Side-chain substitutions in a minibinder against a Paraglaciecola nucleotidyltransferase

The target is a nucleotidyltransferase family protein from Paraglaciecola.

Target sequence: MASSEEQRLIRLLKNDPQRIEILKAVATLSLHDCWVVAGFVRNLVWDHLHNKKTDLNDVDVIYYCQSDTQSQLADNATRQLQALLPKVNWQVKNQALMHKKRQHNQYLSSIDAMTFWPEQETAIAVHLDESGCFSIIAPFGLSSLFEQRITFNPKGNEQVFWQRIEQKLWLTTWPQLVVEKAISANKNIQA

Starting binder sequence: MAAEEEVLELTLAEAEEFRRRARFDVTRYRFDENGDLYAVDFYYIDDDGVFRVVRVLLRRRRRR

All structures and effects on binding described here come from computation, not experiment.

The R28I/E33L variant, set against the starting design, is predicted to bind equally well. On the binder's second strand, Arg28 packs against target Trp35, Ser135 and Ile137 and hydrogen-bonds to Ser135. Isoleucine cannot form that bond, but it retains Trp35 and Ile137 and reaches Ile111, while binder Arg30 takes over bonding to Ser135. In the binder's loop, Leu33 preserves a backbone hydrogen bond to target Lys14 and adds contact with Cys133, which binder Tyr38 gives up. These exchanges may cancel, and the starting design remains the current lead.

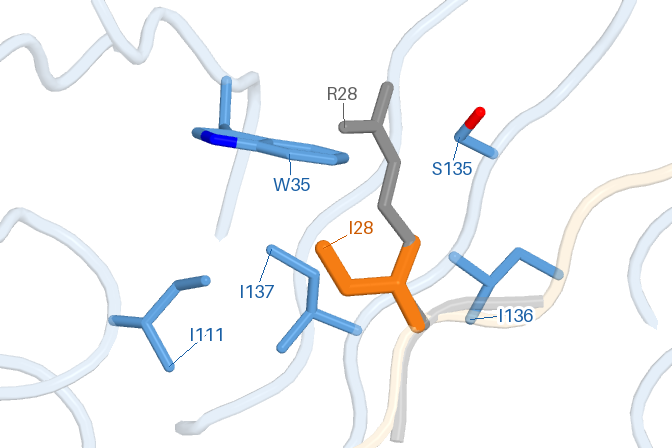
R28I near target Trp35, Ile111, Ser135 and Ile137, with the old side chain in gray, the new one in orange and target residues in blue. Dashes in these pictures mark polar contacts in a single prediction; the discussion ignores those that don't recur across predictions.

The Y29F/I45K variant shows better predicted binding. Without the tyrosine hydroxyl, Phe29 on the second strand still rests against target Met1, Ala2 and Glu6 and keeps its backbone hydrogen bonding with Ile136. On the third strand, Ile45 packs against target Leu108, whereas Lys45 finds no lasting partner. The contacts do not account for the gain, and both substitutions enter the current lead.

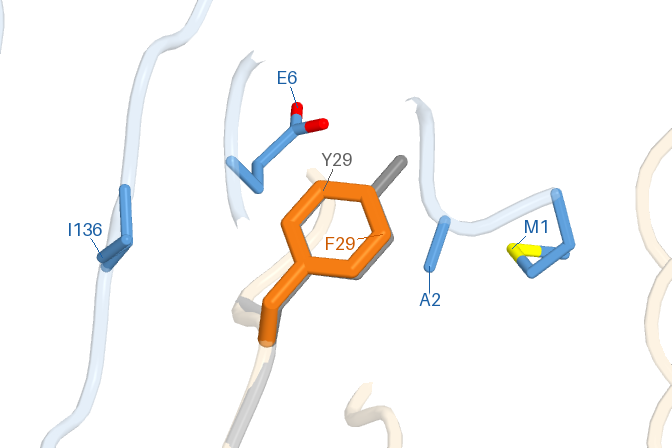
Y29F beside target Met1, Ala2, Glu6 and Ile136.

Applied to this binder, E16V with R19Y is predicted to be severely detrimental to binding. Glu16 and Arg19, in the binder's first helix, both lie against target Met1, and Glu16 hydrogen-bonds to its backbone. Valine has no group to make that bond, and tyrosine replaces a flexible chain with a rigid ring. Either could disturb the fit around Met1, but the variant cannot be placed reliably on the target. It is discarded.

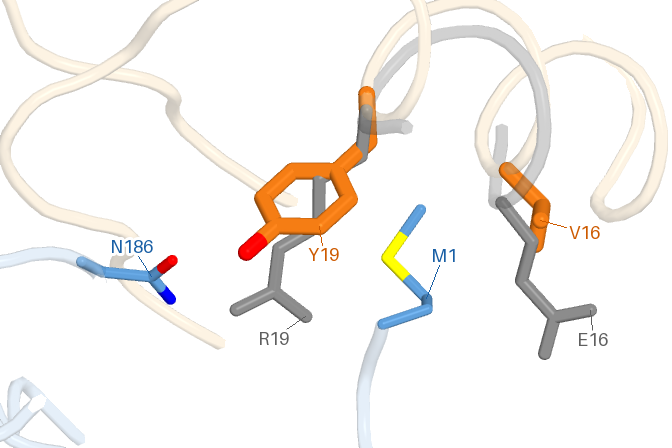
R19Y and E16V with target Met1 and Asn186.

L12W with T27Y probably impairs binding greatly. Both original residues make only marginal contact: Leu12, in the first helix, with target Met1, and Thr27, on the second strand, with Ile136 and Ile137. A light contact need not mean spare room, and the large aromatic replacements may crowd the interface or the binder's own fold. No dependable model of the complex emerges, and the current lead stands.

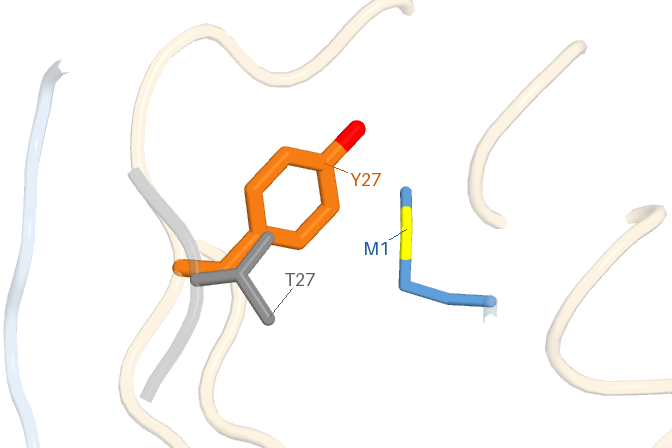
T27Y shown with target Met1.

The F31Y/G49V variant, compared with the current lead, is a far weaker binder in the prediction. Phe31 packs against Glu6, Gln7 and Ile10 of a target helix and against Ile136, while its backbone pairs with Phe134. An added hydroxyl could be costly in so snug a site. Gly49 has no regular target contact, but valine could strain its loop. With the binding geometry uncertain, the cause stays open, and neither substitution is kept.

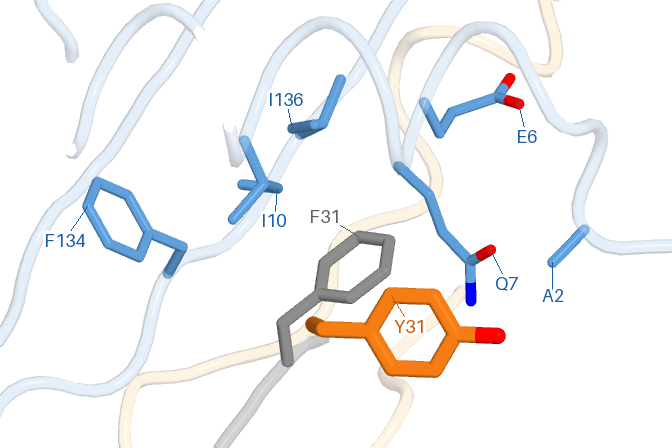
F31Y, overlaid on the earlier design's pose, among target Glu6, Gln7, Ile10, Phe134 and Ile136.

The D32N/F42N variant shows much poorer computed binding. Asp32, in a loop, only grazes target Gly132 and Cys133, while Phe42, on the third strand, packs against target Met1. Asparagine removes a charge at the first position and a broad hydrophobic face at the second. Losing that face is a plausible cause, although the substitutions are not separated and no trustworthy arrangement of the complex results. The pair is dropped.

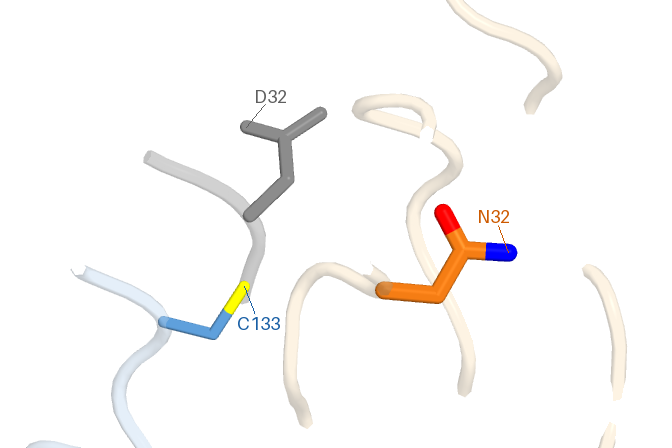
D32N, overlaid on the earlier design's pose, near target Cys133.

In this binder, V26W is predicted to be beneficial for binding the target. Val26, on the second strand, contacts only target Ile111 in the current lead. The much larger indole of Trp26 retains Ile111 and extends to Asp112, Thr115, Ile137 and Pro139, and binder Lys45 now settles against Leu108. The gain belongs to this single substitution and most likely reflects fuller coverage of a largely nonpolar patch. Trp26 joins the current lead.

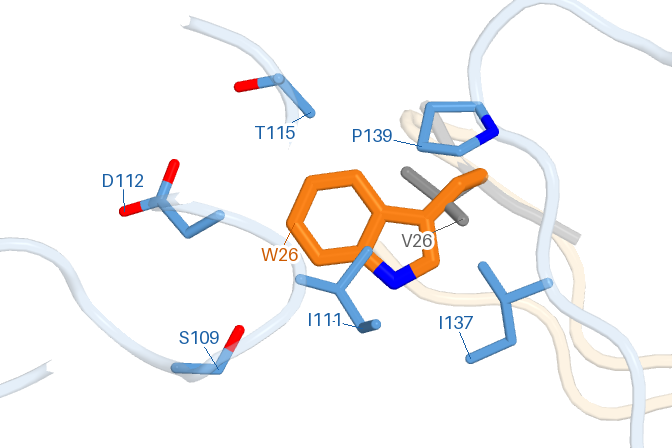
V26W with target Ile111, Asp112, Thr115, Ile137 and Pro139.

L12Y with E33Y probably weakens binding sharply. Leu12 packs against target Met1, while Glu33 lies against Gly132 and hydrogen-bonds through its backbone to Lys14. The variant has no reliable placement from which to read new contacts. As with Trp12, an aromatic ring at position 12 accompanies a large loss, which suggests limited space there, though Tyr33 could also be responsible. The current lead is retained.

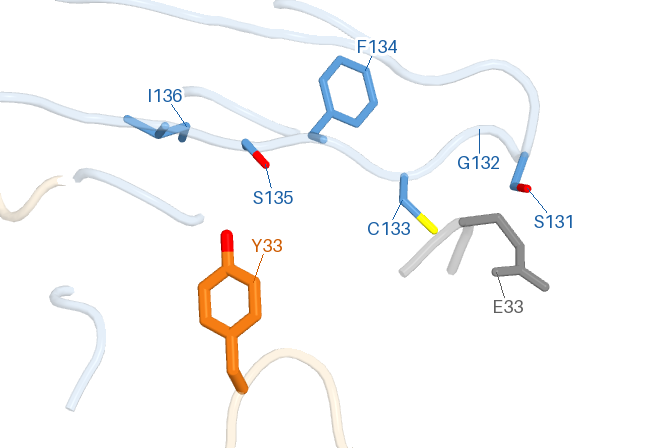
E33Y, overlaid on the earlier design's pose, beside target residues Ser131 through Ile136.

The R28E variant, set against the current lead, is predicted to be an equivalent binder. Glu28 reproduces the packing of arginine against target Trp35, Ser135 and Ile137, along with a hydrogen bond to Ser135. Since the charge is reversed without apparent cost, this site seems to respond more to packing than to the sign of the charge. The current lead keeps Arg28.

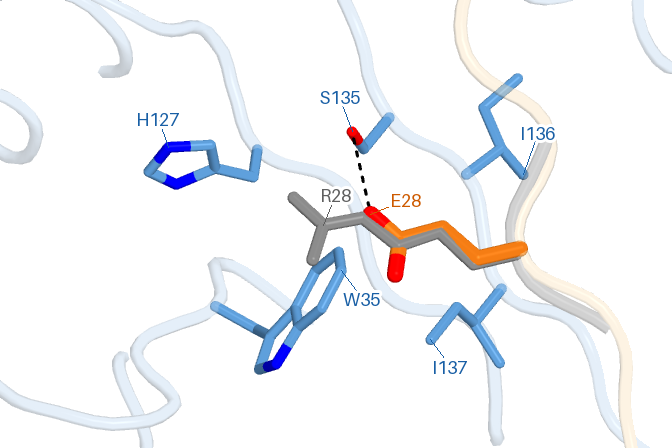
R28E near target Trp35, Ser135 and Ile137.

The L12I/R28K variant shows poorer predicted binding. Isoleucine branches closer to the backbone than leucine, and Ile12 only brushes the target Met1 against which Leu12 packs. Lys28 preserves the positive charge and the packing against target Trp35, Ser135 and Ile137, but loses the hydrogen bond to Ser135. Each conservative change thus gives something up, and either may contribute to the decline. Neither is adopted.

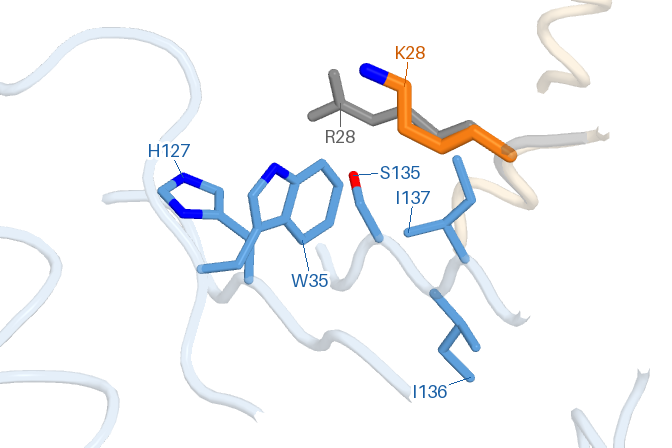
R28K near target Trp35, Ser135 and Ile137.

Applied together, R28E and Y44F are predicted to benefit binding. Glu28 again keeps the packing and the hydrogen bond to target Ser135. Position 44, on the third strand, has no persistent target contact as either tyrosine or phenylalanine, and binder Phe29 loses contact with target Met1. Because R28E alone is neutral, the gain points to Y44F or to the combination, though the contacts offer no mechanism. Both pass into the current lead.

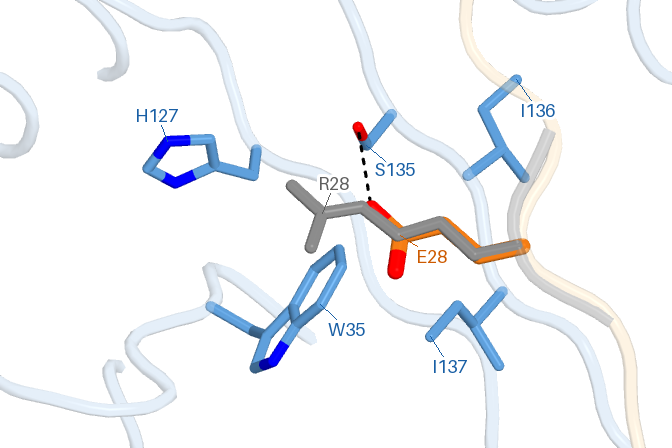
R28E, in the variant that also carries Y44F, with target Trp35, Ser135 and Ile137.

R19H with E28A probably impairs binding severely. His19 still packs against target Met1, but binder Glu16 loses its hydrogen bond to that residue's backbone. Ala28 touches only Ile137, giving up target Trp35 and Ser135, and binder Phe31 loses Gln7. Phe29 gains contact with target Met1 and Ala2, and Arg30 bonds to Ser135, evidently without making up the deficit. Alanine may be too short to cover this part of the target sheet, although His19 may share the cost. The variant is set aside.

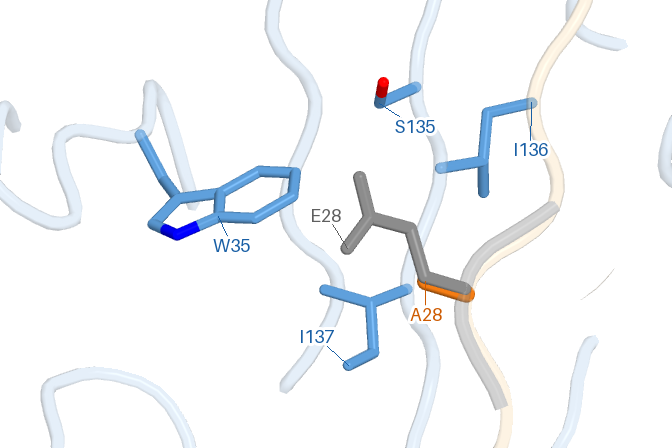
E28A near target Trp35, Ser135 and Ile137.

The M1V variant is modelled as binding about as well as the current lead. This substitution concerns the binder's own first residue, which makes no sustained target contact as methionine. Val1 packs against target Leu108, but a small contact from a presumably mobile chain end appears to add little. The methionine stays.

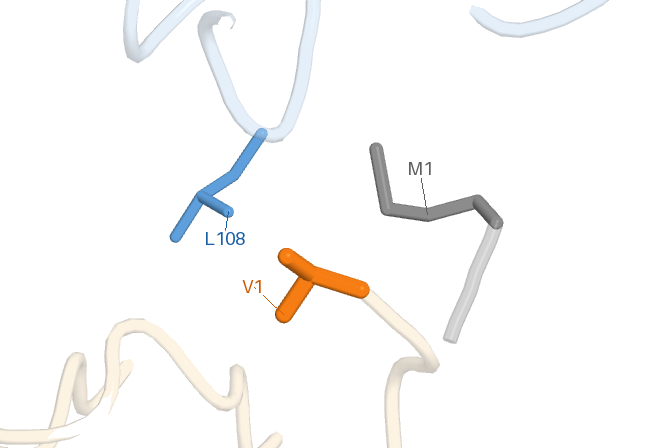
M1V near target Leu108, with the previous binder overlaid on the new pose.

The K45Y/G49W variant shows far poorer predicted binding. In the current lead, Lys45 packs against target Leu108 and forms a salt bridge with Asp112, while Gly49 just skims Leu108. Tyrosine cannot supply the positive charge, and two bulky rings may crowd this edge of the interface. These remain conjectures, since the variant's position on the target is unresolved. Both substitutions are rejected.

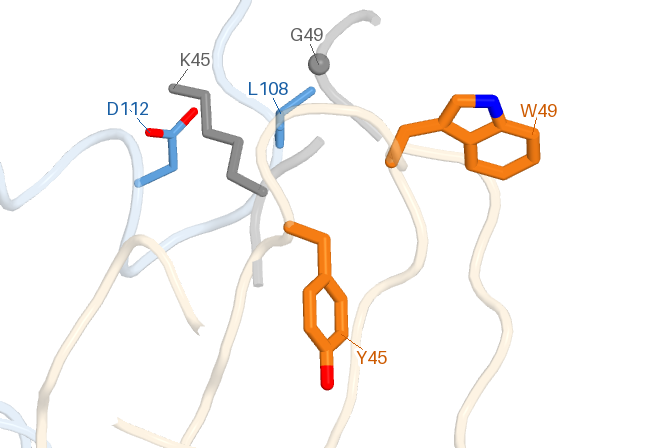
G49W and K45Y, overlaid on the earlier design's pose, near target Leu108 and Asp112.

Applied to this binder, R30W is predicted to be detrimental to binding. Arg30, on the second strand, makes only slight contact with target Phe134 and Ser135. Trp30 packs against both and against Cys133, which binder Tyr38 also gains, while Glu33 loses its packing on Gly132. The ring may displace the neighboring loop, or this partly polar surface may suit a flexible, charged residue better. Added contact does not help here, and Arg30 is retained.

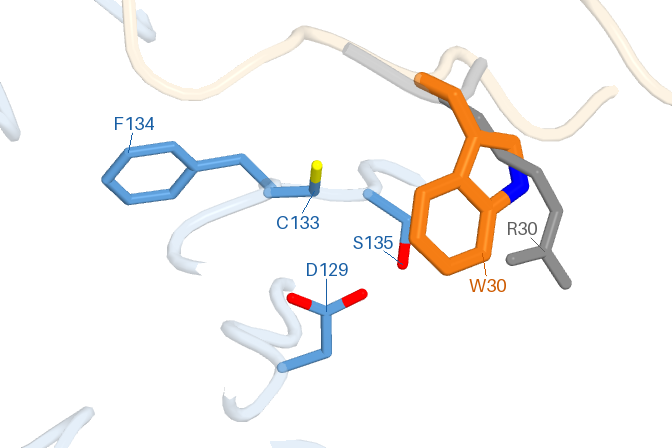
R30W beside target Asp129, Cys133, Phe134 and Ser135.

F29H with F42Q probably causes a large loss of binding. Phe29 packs against target Glu6 and pairs through its backbone with Ile136, while Phe42 now lies only loosely against target Met1. Both replacements are more polar and could weaken the hydrophobic support of the binder's sheet. No credible complex is obtained, just as when Asn42 is introduced with Asn32. The current lead is unchanged.

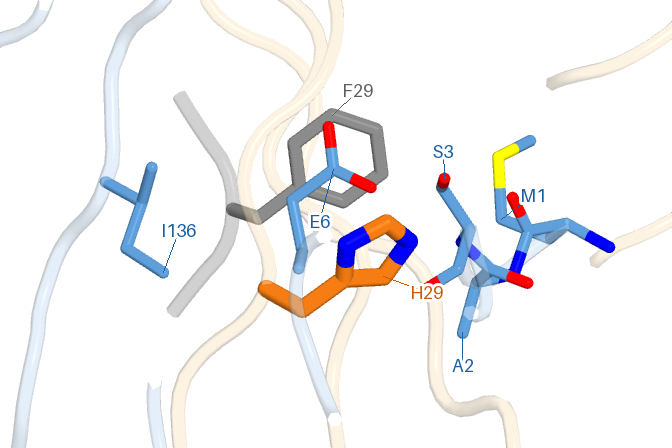
F29H, overlaid on the earlier design's pose, near target Met1, Ala2, Glu6 and Ile136.

The Y38F/G49R variant, set against the current lead, is predicted to be a stronger binder. On the third strand, Tyr38 scarcely reaches target Cys133, whereas Phe38 packs against it, perhaps because the ring sits closer without its hydroxyl. Arg49, like glycine, only grazes target Leu108, so this loop evidently can accept a side chain. The clearer contact change is at position 38, but neither substitution is tested alone. Both are carried forward.

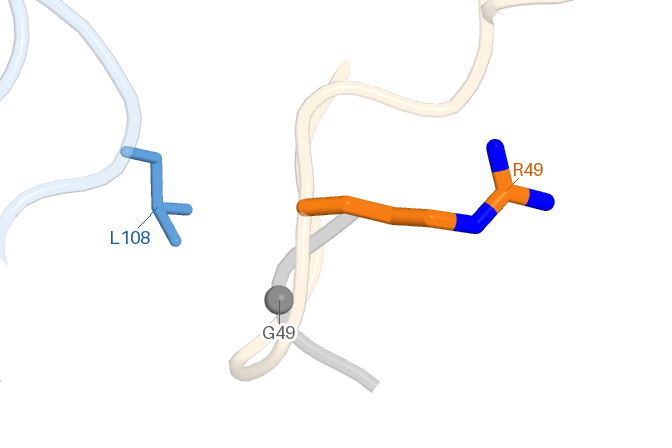
G49R near target Leu108.

This variant is the best design overall, with a confidently modelled interface and far better predicted binding than the starting design. It carries V26W, R28E, Y29F, Y38F, Y44F, I45K and G49R.

Final binder sequence: MAAEEEVLELTLAEAEEFRRRARFDWTEFRFDENGDLFAVDFYFKDDDRVFRVVRVLLRRRRRR

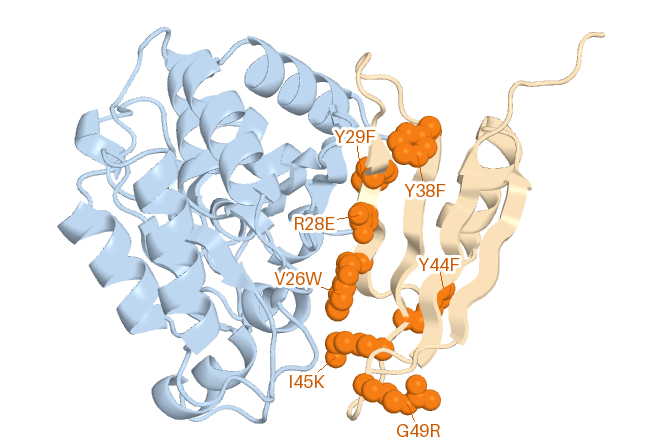
The final complex, with the target in pale blue, the binder in pale orange and the side chains that differ from the start as orange spheres.

The predictions favor a binder whose second strand pairs with the target's sheet, through backbone hydrogen bonds from Phe29 to target Ile136 and from Phe31 to target Phe134. Their nonpolar rings meet the target helix bearing Glu6, Gln7 and Ile10. The clearest gain comes from a large aromatic at binder position 26, covering target Ile111, Asp112, Ile137 and Pro139. Position 28 appears to need enough side chain to reach target Trp35 and Ile137: arginine and glutamate both serve and also bond to Ser135, while isoleucine is tolerated alongside Leu33.

Around this strand, the models favor enclosing target Met1 with binder Leu12, Leu37 and Val40, with Glu16 and Arg19 bonding to its backbone. They also retain the backbone bond from binder Glu33 to target Lys14, and place Phe38 against target Cys133 and Lys45 against target Leu108. Phenylalanine replaces tyrosine at binder positions 29, 38 and 44 in improved variants, though always with a second change.

The predictions disfavor tryptophan at binder position 30. Less certainly, because the evidence comes from paired substitutions, they argue against aromatic residues at 12, alanine or lysine at 28, polar replacements for Phe31 or Phe42, histidine at 29, bulky rings at 45 and 49, and changes to the Glu16 and Arg19 pair that holds target Met1.